The target was a PEPxxWA-CTERM sorting domain-containing protein from Sphingomonas jejuensis. The site was a patch of beta strand and nearby loops, and the binder was a 119-residue nanobody (VHH).

Target sequence: MIRTIALAATLLASATSANAAVTITRVGDAYSNANGGQNIIFRNDFNTSQEQSQVTGTGFLFRNVTDQFGAMPAPGNPSGSTANQYLSVLGGGTATLAINPALNINSFMIDIGSIDSYNDLTITFNGAASQTFTGGQLLALSGIQGPANGDQVSSRTNGRFMFAGVQGFSSVTFASGQNSFEIDNFRAAVPEPATWAMMIAGFGMVGAGMRRRRASGQVAFA

Starting nanobody: QVQLQESGGGLVQSGGSLRLSCAASRNISDFFAIGWYRQAPGNQRELVASIMNNGGINYVDSVKGRFTISRDIAENTVYLQMNSLNPEDTAVYYCKGDEIEGHKLEEYWGKGTQVTVSS

This is the structural model for those sequences.
Amino acid sequence: MIRTIALAATLLASATSANAAVTITRVGDAYSNANGGQNIIFRNDFNTSQEQSQVTGTGFLFRNVTDQFGAMPAPGNPSGSTANQYLSVLGGGTATLAINPALNINSFMIDIGSIDSYNDLTITFNGAASQTFTGGQLLALSGIQGPANGDQVSSRTNGRFMFAGVQGFSSVTFASGQNSFEIDNFRAAVPEPATWAMMIAGFGMVGAGMRRRRASGQVAFA
Amino acid sequence: QVQLQESGGGLVQSGGSLRLSCAASRNISDFFAIGWYRQAPGNQRELVASIMNNGGINYVDSVKGRFTISRDIAENTVYLQMNSLNPEDTAVYYCKGDEIEGHKLEEYWGKGTQVTVSS
């Protein structure tokens, strides 16, 4: 358990903040039911005026079509639907979604489309620390092979991505050097109850092993 | 109210040139994007060329090297210089302006001008 967490931290050395190790995983296709083993406690689909009002910044659009100003994340690109809108951050733009820190989330997921090298994602933590990922870093840290080339249909550059290890998360900012950075279906989450049960079972097995080693005088966990 | 008016269309022989103009009723630098679309009979309207407010220019591949988009901010006019015309360029050409309002695009279209290229 602890060694698996250490391996995930090693993958994040290049993203570099002294504060938190953030892991990134592609958990499924965009517009899927994938939840990364998490319990969703807050969401923003960018579809209503109330949802859209939670996004601040300049140089972004809410779009329901694919054209020169954005591409809906694949494969959920329904033609002509006004009910499904995505966030498109244009060249030189920034869009920030704040989360209530009292929710105590430890992960979030977003659908990202057409990932390109000029796309930047910044996670801000309570206390003003931040971590920034370029499009290439998003792909590399997710274990996805190939360049961040903006392909509008490839599962490499389109998907649902989970960001874990975000304790103290206060906002996420999307920025783009060129048109555009496409995002949909923000989800903030905590682990599912089944995940907690597996952690409890793991501690129980470690405790049992330590009782068998009692004669060796070994002392275990805090 | 924003108005866009195209001019300069007409009949031209293959290999010829035309210059389209789009006069705007207000400052064209206020558009996020302004440019030209065309629609041939039986086809969807397609982007031909556009200028973004940051100076970025896009062309559809079939016109690269033959068409040039430009603007004159003082005259509130966008131009499309069309050289080496061929019959496949025959279409109604529309001027389009895009503004950002409340993080949505507001589209403004001209009425179009016919370009006909005879062989």
């Amino acid at each position: 358990m602890i060694r698996t967490i250490a391996l995930a931290a090693t993958l994040l050395a290049s993203a570099t903040s002294a504060n938190a190790a953030v892991t990134i995983t592609r958990v499924g296709d965009a517009y899927s039911n994938a939840n990364g083993g998490q319990n969703i406690i807050f969401r923003n689909d960018f579809n209503t005026s109330q949802e859209q009002s939670q996004v601040t910044g300049t140089g972004f659009l809410f779009r329901n079509v694919t054209d020169q100003f954005g591409a809906m994340p694949a494969p959920g690109n329904p033609s002509g639907s006004t009910a499904n809108q995505y966030l498109s951050v244009l060249g030189g733009g920034t869009a920030t979604l704040a989360i209530n820190p009292a929710l105590n989330i430890n992960s979030f997921m977003i659908d990202i489309g057409s990932i390109d090298s000029y796309n930047d994602l910044t996670i801000t933590f309570n206390g003003a620390a931040s971590q920034t990922f370029t499009g290439g870093q998003l792909l590399a840290l997710s274990g996805i092979q190939g360049p961040a080339n903006g392909d509008q249909v490839s599962s490499r550059t389109n998907g649902r991505f989970m960001f874990a290890g975000v304790q103290g998360f206060s906002s996420v900012t999307f920025a783009s050097g060129q048109n555009s950075f496409e995002i949909d279906n923000f989800r903030a989450a905590v682990p599912e109850p089944a995940t907690w049960a597996m952690m409890i079972a793991g501690f129980g097995m470690v405790g049992a092993g330590m009782r068998r080693r009692r004669a060796s005088g070994q002392v275990a966990f805090a | 109210q924003v108005q866009l008016q195209e001019s300069g269309g007409g009949l031209v022989q293959s290999g010829g040139s035309l210059r389209l103009s789009c006069a705007a009723s207000r400052n064209i630098s206020d558009f996020f994007a302004i440019g030209w679309y065309r629609q041939a009979p039986g086809n969807q309207r397609e982007l031909v060329a556009s200028i973004m407010n940051n100076g970025g220019i896009n062309y559809v591949d079939s016109v690269k090297g033959r068409f040039t988009i430009s603007r004159d901010i003082a005259e509130n006019t966008v131009y499309l210089q069309m050289n080496s015309l061929n019959p496949e360029d025959t279409a109604v050409y529309y001027c389009k302006g895009d503004e950002i309002e409340g993080h949505k695009l507001e589209e403004y279209w001209g009425k179009g001008t016919q370009v006909t290229v005879s062989s």

All structures and outcomes here were computed predictions, not assay results. Numbering runs sequentially along each chain rather than by an antibody scheme.

At the start, the nanobody's CDR3 lay along target strand F60 to R63, while residues from all three CDRs and the framework gathered around target loop residues Q68 and F69. Each variant was made from the baseline, meaning the best design so far.

The first mutation, H103N, replaced a CDR3 histidine that rested against target F60 and F62, hydrogen bonded to the F60 backbone and paired its own backbone with that of F62. It ranked far worse than the baseline. No reliable pose emerged, and a plausible reading is that asparagine, though able to hydrogen bond, could not replace the ring's packing.

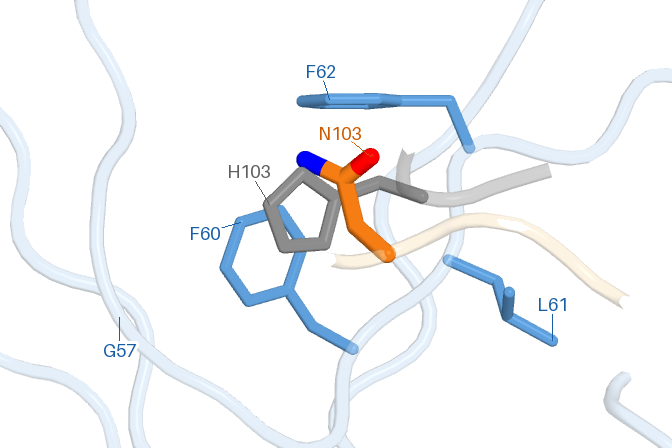
H103N beside target F60, L61 and F62, with the old side chain gray, the new one orange and target residues blue. In every panel, a dashed line is a polar contact in that particular model; the text counts only contacts that most of the models share.

D98M swapped a CDR3 aspartate lying against target F69 for methionine. This variant scored far below the baseline and could not be placed with confidence. Extra hydrophobicity alone was apparently not enough beside that phenyl ring.

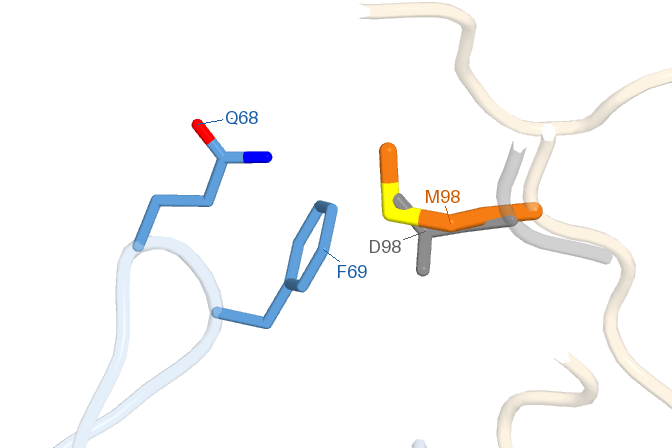
D98M near target Q68 and F69.

A33V+D98E+L105G changed three binder residues that touched target F69, with L105 also reaching L61 and R63. The result ranked far worse, without a dependable pose. Glycine removed a nonpolar side chain and the other two mutations added bulk, but their effects could not be separated.

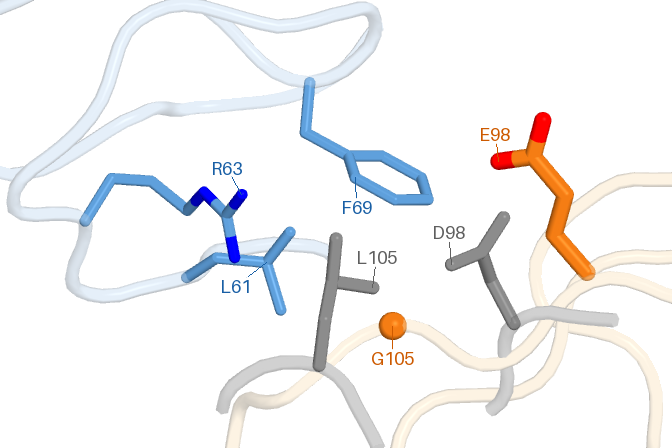
L105G and D98E with target L61, R63 and F69.

K104Y replaced a CDR3 lysine that leaned on target F62 and hydrogen bonded to Q85. It ranked better and became the baseline. The tyrosine kept the F62 contact and both touched and hydrogen bonded to Q52 in a target helix. A ring with a polar tip probably suited this mixed aromatic and amide surface.

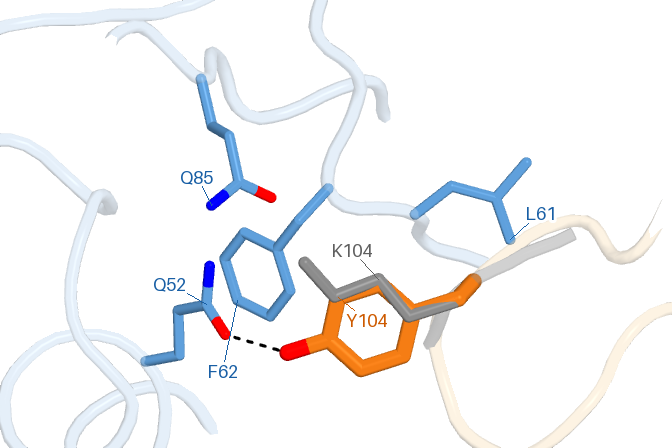
K104Y among target Q52, F62 and Q85.

D98Y put tyrosine in place of the aspartate beside target F69. It scored above the baseline and was carried forward. The new residue still met F69, while binder L105 lost its contact there and binder E107 came near the like-charged target D67. Those shifts did not explain the gain, though ring-against-ring packing might.

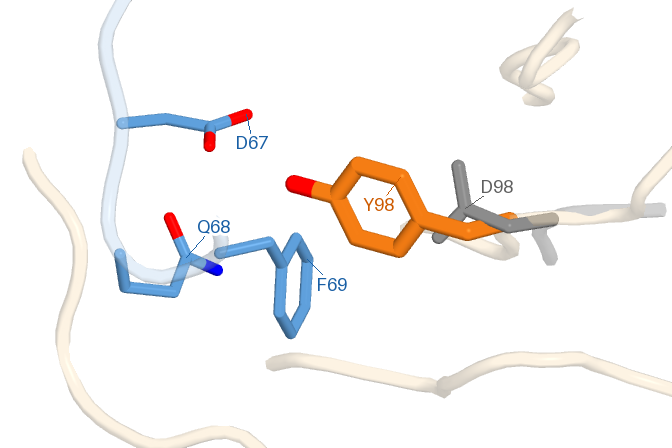
D98Y alongside target D67, Q68 and F69.

F32V+M52F+G56Y altered CDR1 and CDR2. Binder F32 had contacted target F69 and L90, M52 had contacted F69, and G56 had no stable partner. Together the mutations ranked better, and all three entered the baseline.

V32 only grazed the old partners, but F52 lay against target Q68, F69 and N179, and Y56 also reached N179. The unchanged binder N54 now touched target G91 and hydrogen bonded to its backbone and to N179, and the E107 to D67 charge pairing disappeared. The broader CDR2 footprint likely helped, although no single mutation could be credited.

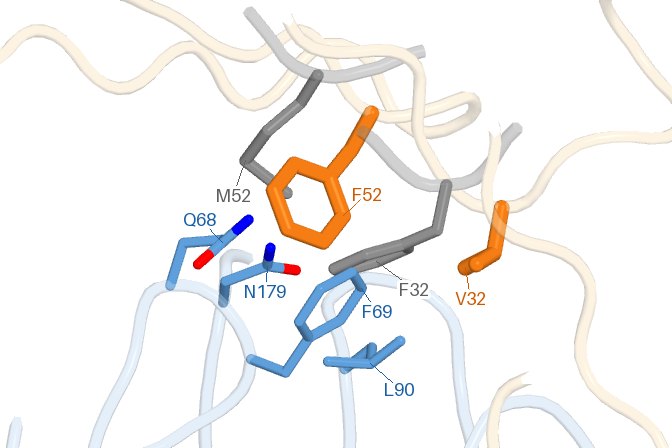
M52F and F32V with target Q68, F69, L90 and N179.

G102E added a charged side chain at a CDR3 position with no lasting target contact. The variant ranked about level with the baseline and was not kept. The glutamate found no partner either, which probably explains why it mattered so little.

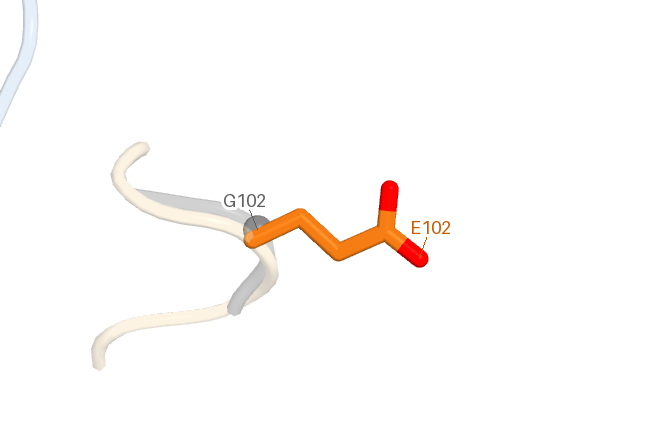
G102E, with no target residue close enough to draw.

L105E put a carboxylate where the binder's leucine now sat against target L61 and F69. It scored far below the baseline, and the prediction gave no convincing pose. Burying a charge between nonpolar side chains would be expected to cost a good deal.

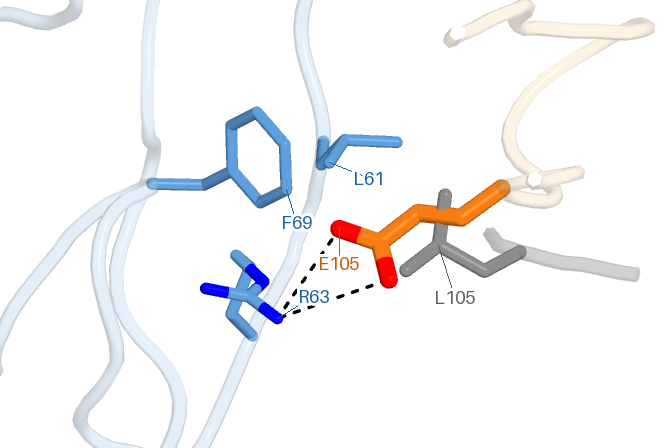
L105E next to target L61, R63 and F69.

F52Y added a hydroxyl to the CDR2 ring that contacted target Q68, F69 and N179. That small addition ranked far worse. Y52 kept F69 and hydrogen bonded to Q68, as did binder S50, but the ring no longer packed against Q68 or N179. Binder L47 also lost Q68, and N54 lost target G91. Making room for the hydroxyl may have displaced CDR2, at a cost the new hydrogen bonds did not repay.

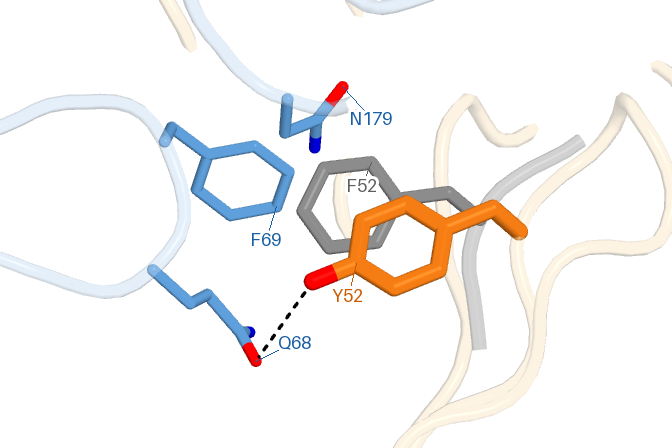
F52Y beside target Q68, F69 and N179.

Y98T shortened a binder residue that, in the current baseline, rested on target F69 and hydrogen bonded to Q68. The variant fell far below the baseline. Threonine still touched F69 but lacked the Q68 bond, and binder N54 lost its bond to target N179, although S50 gained one to Q68. A small branched side chain probably could not match the ring's reach or surface.

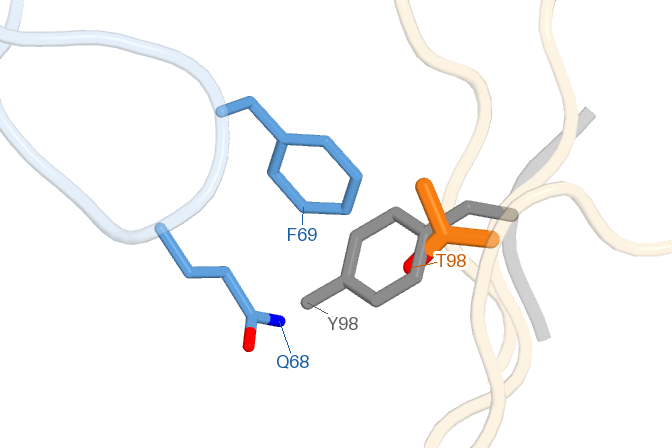
Y98T with target Q68 and F69.

In N54Q+N58P+L105T, the original N54 had bonded to target G91 and N179, N58 had brushed Q68, and L105 had covered L61 and F69. This combination ranked far worse. Q54 lost the hydrogen bonds and scarcely reached G91, P58 remained marginal, and T105 kept the leucine's partners while bonding to target R63. Binder E107 again approached target D67. Losing the asparagine's bonds is one plausible cause, but the proline or the more polar threonine could also have contributed.

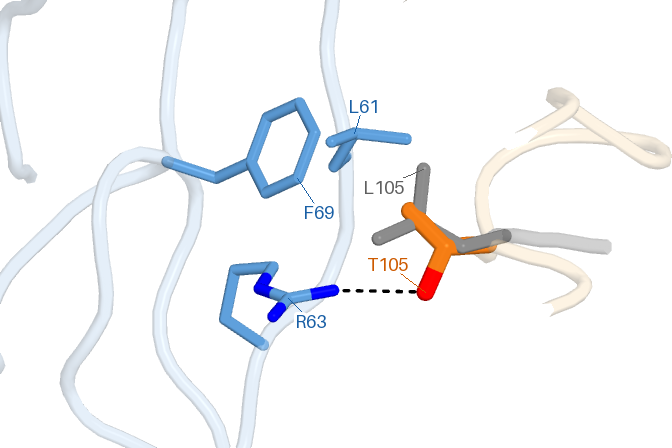
L105T near target L61, R63 and F69.

S29T+E101I+Y104T changed two binder positions without steady contacts, plus the tyrosine that touched target Q52 and F62 and now hydrogen bonded to both Q52 and Q85. It scored below the baseline. T29 and I101 stayed out of contact, while T104 merely skimmed target L61, pointing to the missing tyrosine as the likely cause.

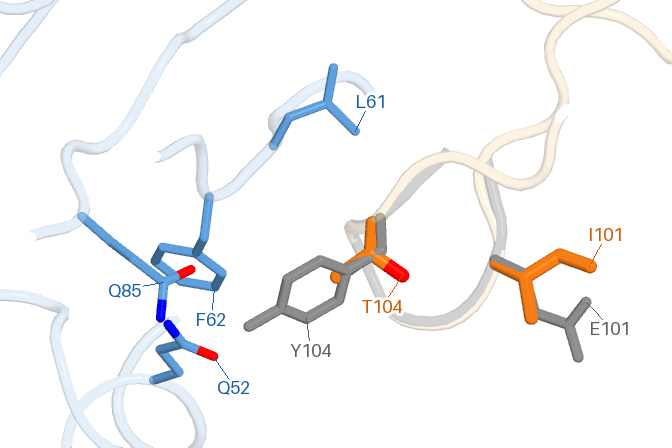
Y104T and E101I with target Q52, L61, F62 and Q85.

S29T was then tried alone, at a CDR1 position that did not engage the target. The ranking was essentially unchanged, and the baseline stood. Threonine made no steady contact either, so its extra methyl group seemed to matter little.

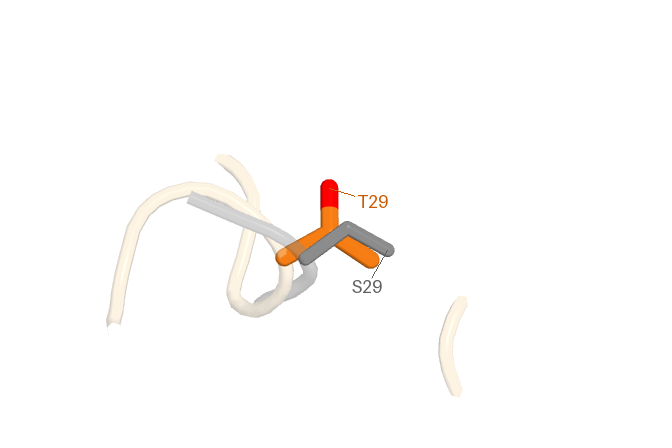
S29T, without any target residue near enough to show.

I57T+N58K+Y98D combined mutations at binder I57, which had no stable contact, N58, which grazed target Q68, and Y98, which engaged Q68 and F69. It ranked worse. T57 and K58 gained nothing, and D98 touched F69 without bonding to Q68. Binder S50 picked up a Q68 bond, while N54 lost its packing against target G91 and its bond to N179. This fitted a preference for tyrosine at 98, though the other mutations may have played a part.

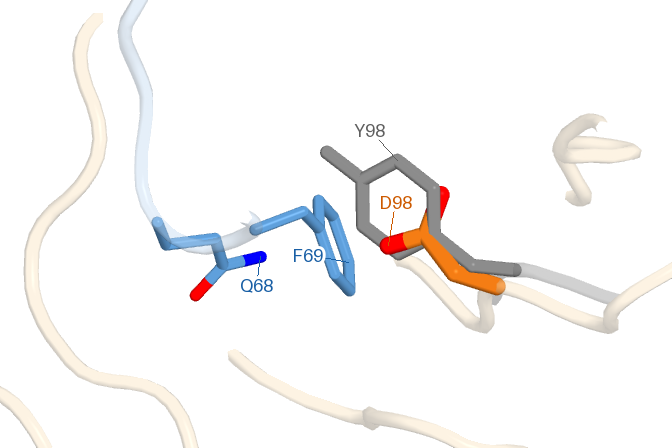
Y98D beside target Q68 and F69.

E101I, on its own, replaced a CDR3 glutamate that had no consistent partner. It scored about the same as the baseline and was not adopted. Isoleucine also stayed off the target, and binder N54 lost its packing against G91. Since S29T and E101I were each neutral alone, Y104T most likely accounted for the drop when all three were combined.

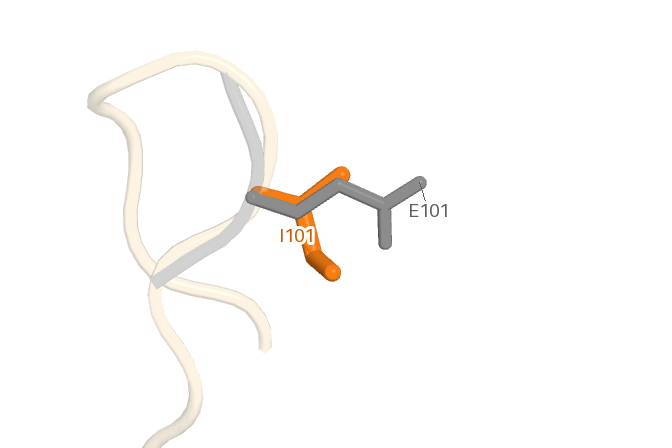
E101I, with no target residue within drawing range.

F52L exchanged the binder ring lying against target Q68, F69 and N179 for a branched aliphatic side chain. It ranked far worse and yielded no trustworthy pose. Taken with F52Y, this suggested that the position needed a flat ring without a polar tip.

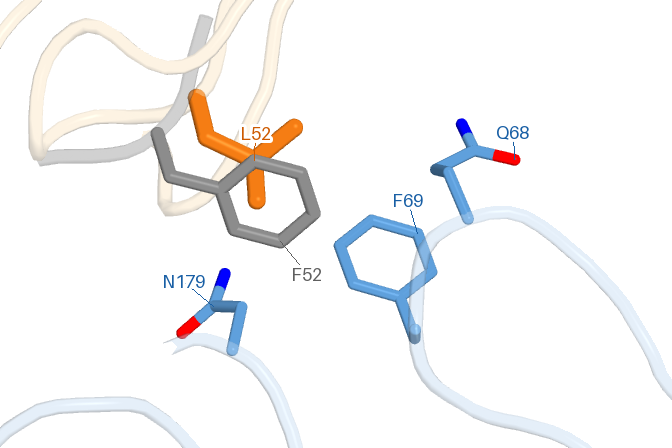
F52L near target Q68, F69 and N179.

The best design overall was therefore F32V+M52F+G56Y+D98Y+K104Y. It ranked far better than the starting nanobody, and its interface was predicted with confidence.

Final nanobody: QVQLQESGGGLVQSGGSLRLSCAASRNISDFVAIGWYRQAPGNQRELVASIFNNGYINYVDSVKGRFTISRDIAENTVYLQMNSLNPEDTAVYYCKGYEIEGHYLEEYWGKGTQVTVSS

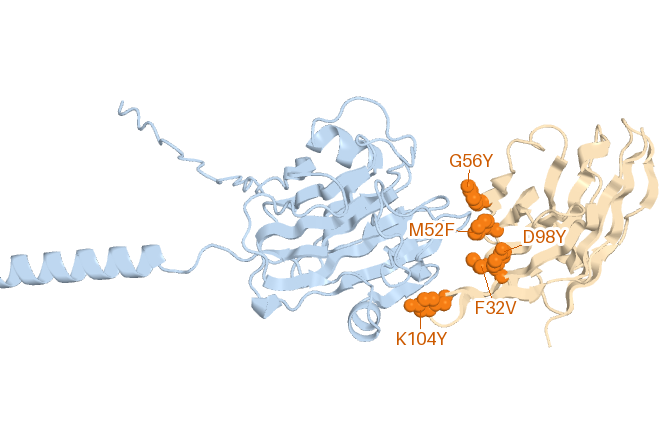
The whole final complex, with the target pale blue, the binder pale orange and side chains that differ from the start as orange spheres.

The predictions favored a binder that surrounded target Q68 and F69 with aromatic rings, specifically phenylalanine at binder 52 and tyrosine at 98, supported by A33, Y37 and L47. Along the target strand, they favored histidine at 103 for packing and backbone hydrogen bonds, nonpolar I100 and L105 against target L61, and tyrosine at 104 spanning target F62, Q52 and Q85. Binder N54 and Y56 extended the modelled interface to target G91 and N179, though neither was tested alone.

By the same predictions, the mutations to avoid were tyrosine or leucine at binder 52, methionine or threonine at 98, asparagine at 103, glutamate at 105 and probably threonine at 104. The mutations tried at 29, 101 and 102, which made no steady contact with the target, were tolerated but offered no predicted gain.